Designing a minibinder against flavodoxin

This site on a Eubacteriales flavodoxin posed a problem of mixed chemistry: aromatic and aliphatic side chains lay along a helix, interspersed with lysines and bordered by loops. A binder had to cover greasy surface while accommodating the polar groups beside it.

Target sequence: MKSIVVYYSLEGNTKYAAEKIAEMIGADLLELKPVKDYPTGKVSKFFWGGKSAVMAETPDLEPYEFDKDLYERIIIGFPIWASNITPPIRTFIKENDIRDKKIAVFACQGGSGAEKAFEKLKAFIGVDSFEKEMILIDPKRRPSEENENKIEEFCEVM

Starting binder, 64 residues: NNEEREILKEGLTDTIVNALKEYFAELGKEPTLEEMFEVTEEDEGLSEEEIEIIKEILEEAAAQ

The predicted pose of the binder on its target:
């Protein structure tokens, strides 16, 4: 089955997980890059990331190549901002109708909110369920055996 | 507007409070409200209006 990992990463946690998944299952990788970067200040990082997510923004992305007809499975990865879909992912979904694909999702968080974000993402795409869901706690910044075991389980039978 | 402001407060309180507490925990201290304001005001990525919204968030969180 041909698969692609489509992800957005601000601080590298989601990129780490995306690259491991792609290596383990032989999937292609697509990093989404907003034209305008989010701020990295001690407070502004969380305010702007959170605001954009709460307001359901769809930022412009740098040009990317994606042909959904090449893939049977789309794996979507993003960091959790304010229990919401991360805005670059919203833009990708708005630009690409993937409702006919097998969809798996993973999220990286420092705290909580991934479950709510996944429910919002299902509604936004227009599907009832995902093939798999995985939630990781800062997998690059705070390496753990638990995160690695979750990644292995997520990649099983893919 | 006021509706957007309330949505932001409800959506961002935990995120902002936890971010500031984590910053000060790395410095080995528990922050006062005034210290959290100072870090917020020093952040060049925020406008004056955004600073005010964050201060309201912090004040309301401290009152609980």
């Amino acid at each position: 089955m041909k698969s692609i990992v489509v992800y957005y990463s601000l601080e590298g946690n989601t990129k780490y997980a995306a690259e491991k998944i792609a290596e383990m299952i032989g999937a292609d990788l697509l990093e989404l890059k907003p034209v305008k970067d989010y701020p990295t200040g001690k407070v502004s990082k969380f305010f702007w990331g959170g605001k954009s997510a709460v307001m359901a923004e769809t930022p412009d992305l740098e040009p990317y190549e994606f042909d959904k007809d090449l893939y049977e499975r789309i794996i979507i990865g993003f960091p959790i901002w304010a229990s919401n879909i991360t805005p670059p992912i919203r833009t990708f979904i708005k630009e690409n109708d993937i409702r006919d694909k097998k969809i798996a999702v993973f999220a990286c968080q420092g705290g909580s909110g991934a479950e709510k974000a996944f429910e919002k993402l299902k509604a936004f795409i227009g599907v009832d369920s995902f093939e798999k869901e995985m939630i990781l706690i800062d997998p690059k910044r705070r390496p753990s055996e638990e995160n690695e075991n979750k990644i292995e389980e997520f990649c099983e039978v893919m | 507007n006021n509706e957007e402001r309330e949505i932001l407060k409800e959506g961002l309180t935990d995120t902002i409070v936890n971010a500031l507490k984590e910053y000060f925990a790395e410095l080995g201290k528990e922050p006062t409200l005034e210290e959290m304001f100072e870090v917020t005001e020093e952040d060049e990525g925020l406008s004056e209006e955004e600073i005010e919204i964050i201060k309201e968030i912090l004040e309301e969180a401290a009152a609980q």

The binder's first helix ran along the target from K42 to M55, while its second and third helices and the loop joining them met the stretch from G41 to W48. All structures and binding effects were computed with a model, and none was measured. Each step mutated the running best binder, and only improvements were carried forward.

1. I7F and V39L were made together. Binder I7, in helix 1, had grazed target V54, and V39, in helix 2, had rested against target K42. The pair was predicted to bind more tightly and was kept. F7 covered target V54 and M55, and L39 added V43, although binder E4 lost M55 and L20 lost V43. Broader hydrophobic coverage probably helped, but neither mutation could be credited alone.

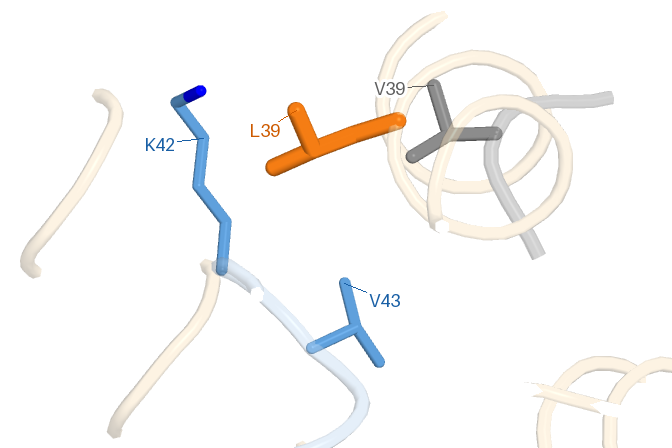
V39L beside target K42 and V43, with the old side chain gray, the new one orange and target residues blue. The close-ups each come from a single predicted structure, whose polar contacts are dashed; a bond that most other predictions lack is treated as absent in the text.

2. Y23E replaced a helix 1 tyrosine that lay against target K42. Predicted affinity fell. E23 still touched the lysine and formed a salt bridge with it, which suggested that the charge pair was worth less than an aromatic ring along the lysine's carbon chain.

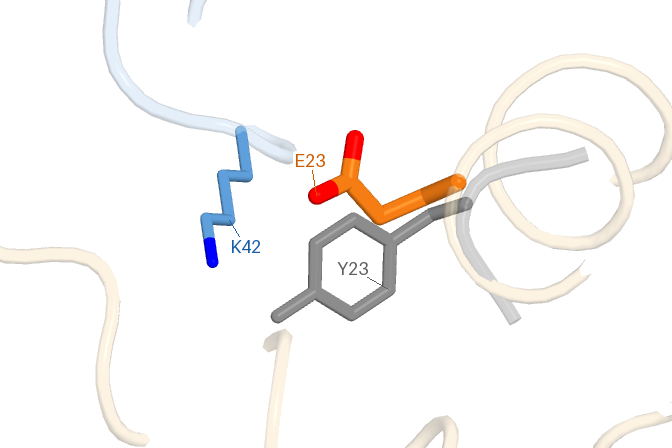
Y23E beside target K42.

3. D43M was paired with I54V. Binder D43, in the loop, had touched target G41 and hydrogen-bonded to the S44 side chain and the backbone of K42, V43 and S44. I54, in helix 3, had contacted target V43 and F47. The variant was predicted to bind far worse and could not be placed reliably. Methionine's inability to replace those hydrogen bonds was a plausible cause, though the mutations were not separated.

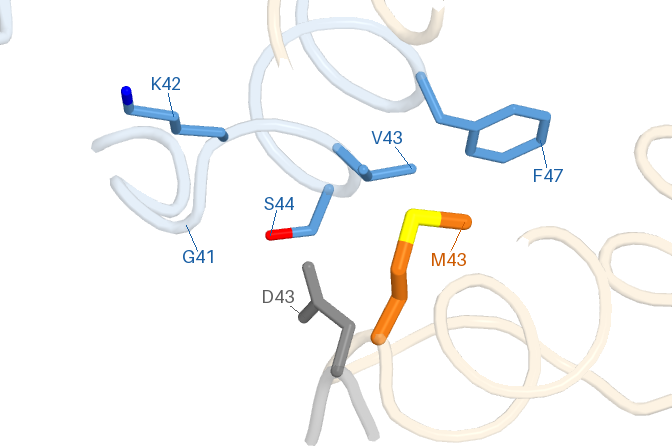
D43M with target G41, K42, V43, S44 and F47.

4. G45L put a side chain on a loop glycine whose backbone hydrogen-bonded to target W48. Predicted affinity rose, and this became the running best. L45 reached target P39, probably a useful extension of the nonpolar interface, though the hydrogen bond disappeared. Binder E4 regained target M55 and I53 met F47, while L39 left K42.

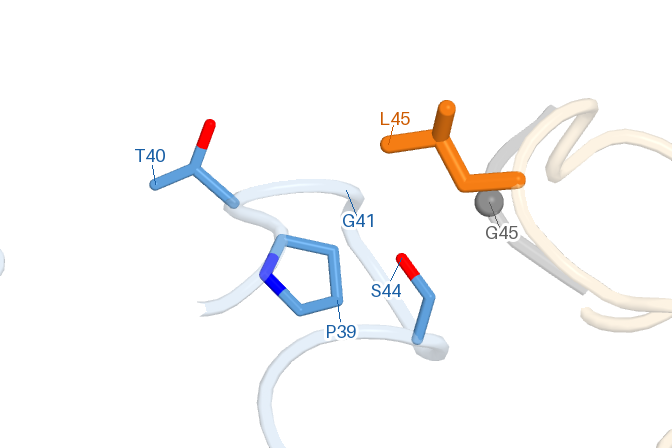
G45L near target P39, T40, G41 and S44.

5. Y23E was tried on the new background, where the tyrosine both touched and hydrogen-bonded to target K42. The result was inferior by the score. This time E23 hardly reached the lysine, so it apparently replaced neither of the tyrosine's interactions.

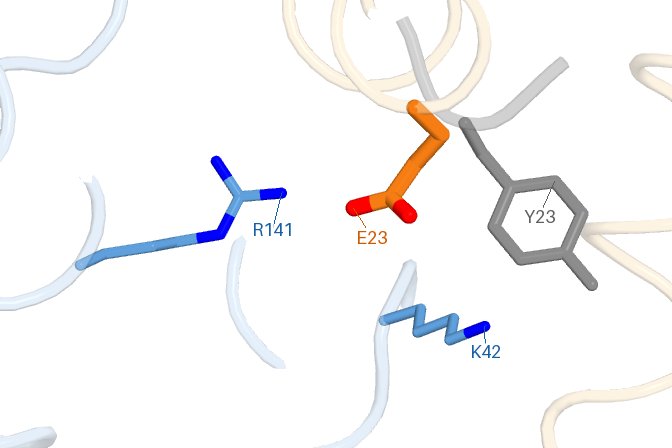
Y23E with target K42 and R141.

6. L46F enlarged a loop leucine nestled among target V43, S44 and F47. Predicted affinity fell sharply. No dependable bound structure emerged, so the cause was uncertain, but a rigid ring may have been too bulky for that space.

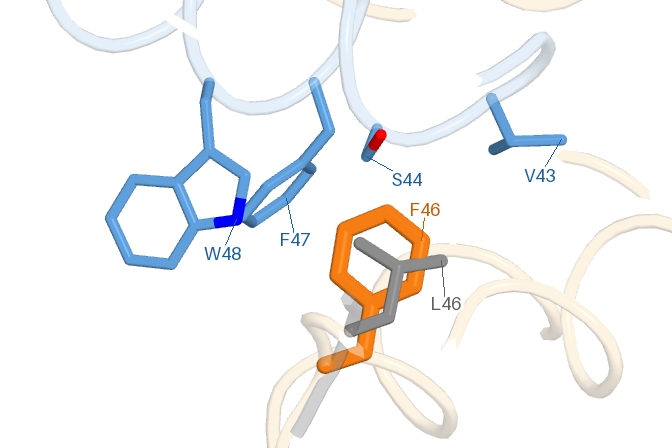
L46F among target V43, S44, F47 and W48.

7. G11P changed a helix 1 glycine that only brushed target V54 and A82. The design was predicted to bind more weakly. P11 sat against V54, but binder E4 lost target M55. Proline lacks the backbone NH that a helix uses, so distortion may have outweighed the added contact.

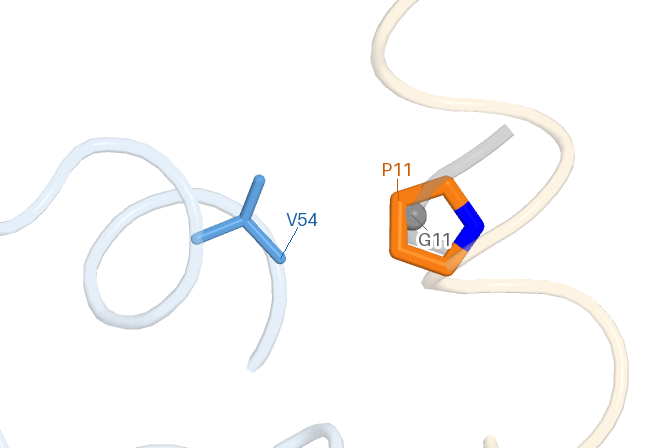
G11P next to target V54.

8. L12V shortened a helix 1 leucine that spanned target F47, G50 and K51. Predicted affinity dropped. Valine retained only G50, and binder E4 again lost target M55. The shorter side chain seemed unable to fill the space between the helices.

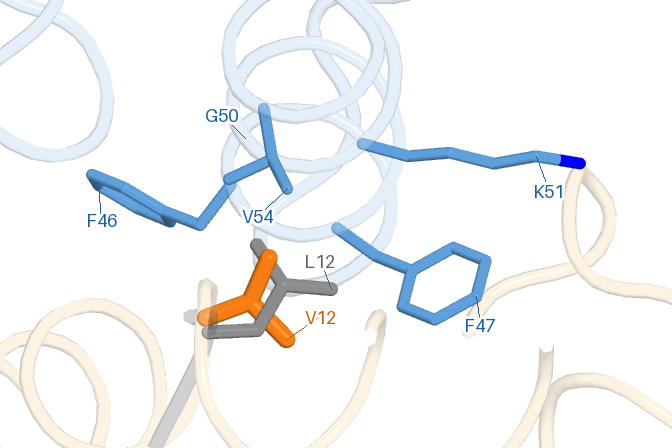
L12V facing target F46, F47, G50, K51 and V54.

9. L46H returned to the loop leucine that contacted target V43, S44 and F47. This variant was predicted to bind far more weakly, and its placement was unresolved. Together with step 6, this suggested that the spot suited a branched aliphatic side chain over a flat ring, whether polar or greasy.

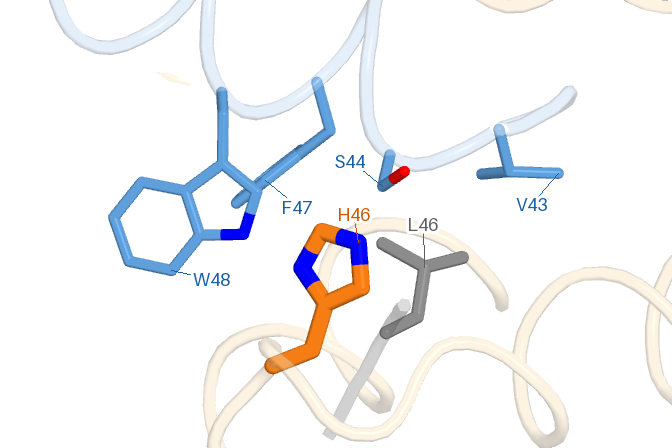
L46H among target V43, S44, F47 and W48.

10. E50Q neutralized a helix 3 glutamate that leaned on target F47 and W48 and hydrogen-bonded to W48. By the score, it was inferior to the running best. Q50 touched both rings but lacked the hydrogen bond, and binder L12 lost target K51. Glutamine may have kept the cost of burying a polar group without the compensation.

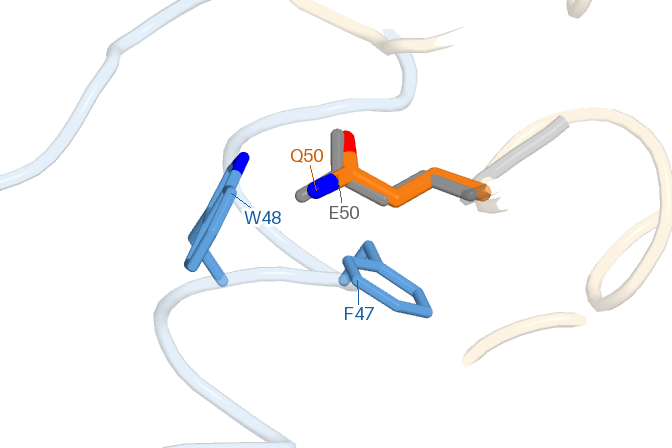
E50Q against target F47 and W48.

11. E22Q altered a helix 1 glutamate that formed a salt bridge with target R142. Predicted affinity was essentially unchanged, and E22 stayed. Q22 scarcely touched the arginine, implying that the bridge contributed little, as is common for charge pairs near solvent.

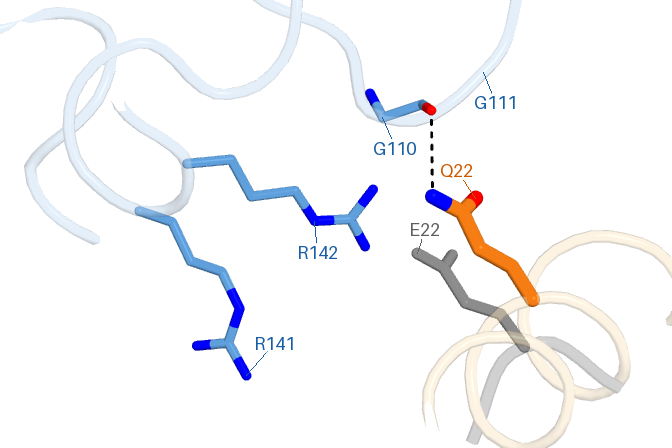
E22Q near target G110, G111, R141 and R142.

12. A19G removed a helix 1 methyl group that contacted target F46. The design was predicted to bind better and was carried forward. G19 made little contact with F46, but binder L20 and L39 regained target V43 and K42, respectively, while E4 lost M55 and L12 lost K51. The helix may have settled differently, though these exchanges did not clearly explain the gain.

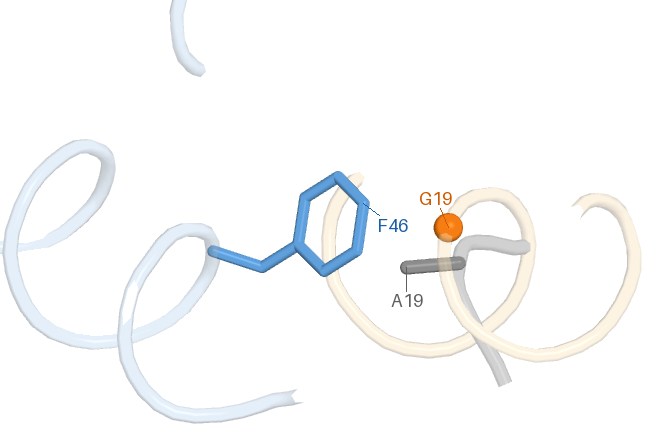
A19G beside target F46.

13. L20M and E22R were combined in helix 1, where L20 had contacted target V43 and E22 had by now only skimmed target G110 and G111. The pair was predicted to bind worse. M20 kept V43 and R22 lay against G110, but binder I16 lost target F46 and F47. That loss was a possible cause, attributable to neither mutation individually.

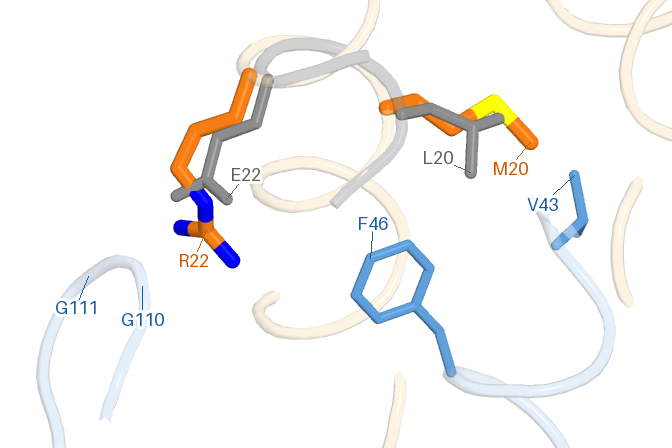
L20M and E22R with target V43, F46, G110 and G111.

14. I16H replaced the helix 1 isoleucine seated against target F46 and F47. A large fall in predicted affinity followed. H16 touched both residues and even hydrogen-bonded to the F47 backbone. Burying a polar ring in this aromatic patch probably cost more than the bond returned.

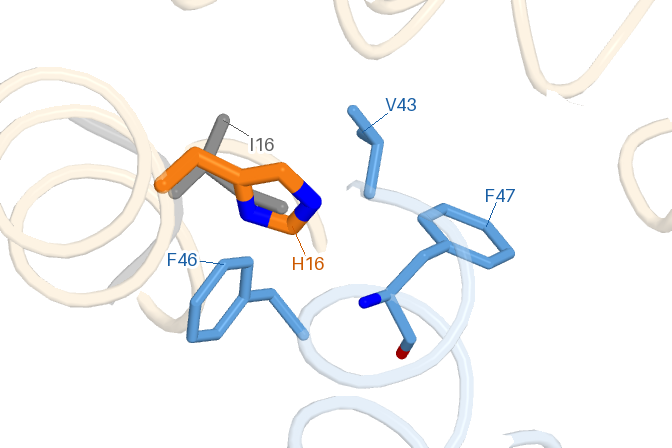
I16H with target V43, F46 and F47.

15. D43Y exchanged the loop aspartate that touched target G41 and hydrogen-bonded to K42, V43 and S44. It was far inferior by the score, with no trustworthy bound arrangement. Consistent with step 3, the position appeared to need a small carboxylate, which is well suited to accepting hydrogen bonds from backbone NH groups where a helix begins.

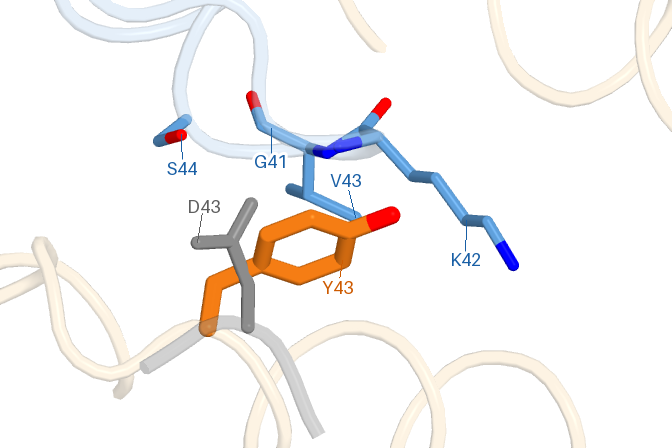
D43Y laid onto the earlier design's pose, with target G41, K42, V43 and S44.

16. E50A trimmed the helix 3 glutamate, which still touched target F47 and W48 but no longer hydrogen-bonded to W48. The design was predicted to bind much more tightly and was kept. A50 retained both ring contacts. Binder L46 now reached target W48, the L45 backbone hydrogen-bonded to it, and L8 gained target V54, while I54 lost V43. Since E50Q had lowered predicted affinity, removing charge was unlikely to be the whole reason; a small nonpolar side chain probably let the loop close around W48.

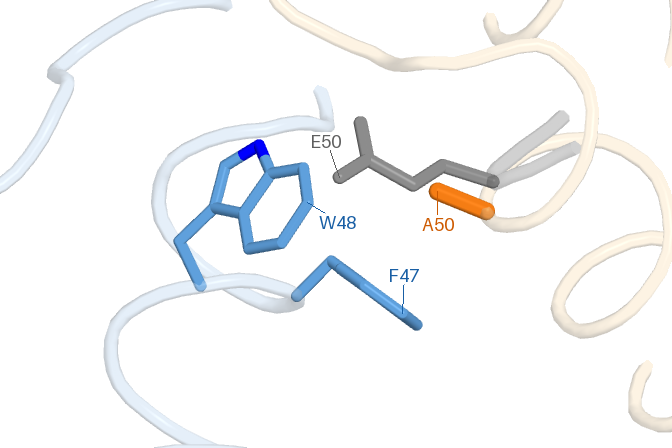
E50A against target F47 and W48.

The best design overall came from step 16 and carried I7F, A19G, V39L, G45L and E50A. It was predicted to bind far more tightly than the start, and its interface was modelled with confidence.

Final binder: NNEEREFLKEGLTDTIVNGLKEYFAELGKEPTLEEMFELTEEDELLSEEAIEIIKEILEEAAAQ

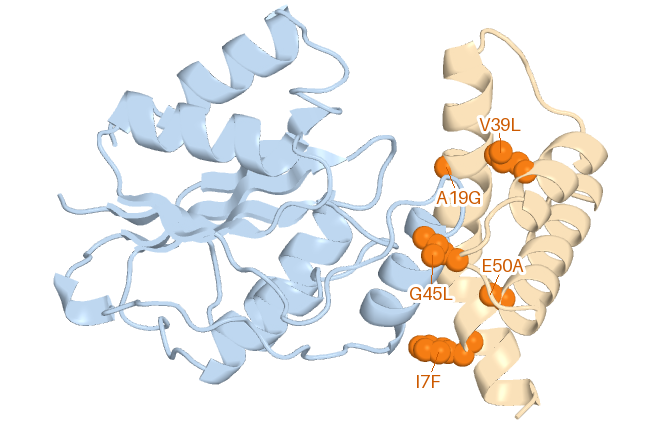
The whole final complex, with the target pale blue, the binder pale orange and side chains that differ from the start as orange spheres.

The predictions favored a closely fitted nonpolar surface over target V43, F46, F47 and W48, anchored by binder D43 hydrogen-bonding to the target backbone from K42 to S44. On the binder, that meant branched aliphatic side chains at L12, I16 and L46, a leucine at 45 reaching target P39, and small residues at 19 and 50 facing the target's rings. Tyrosine was preferred to glutamate at 23, beside target K42. The larger hydrophobic residues F7 and L39 were favored as a pair.

The predictions disfavored bulky replacements for binder D43, rings at 46, histidine at 16, a shorter side chain at 12, proline at 11 and long polar side chains at 50. A new salt bridge or hydrogen bond did not make up for giving up a well-fitted hydrophobic side chain.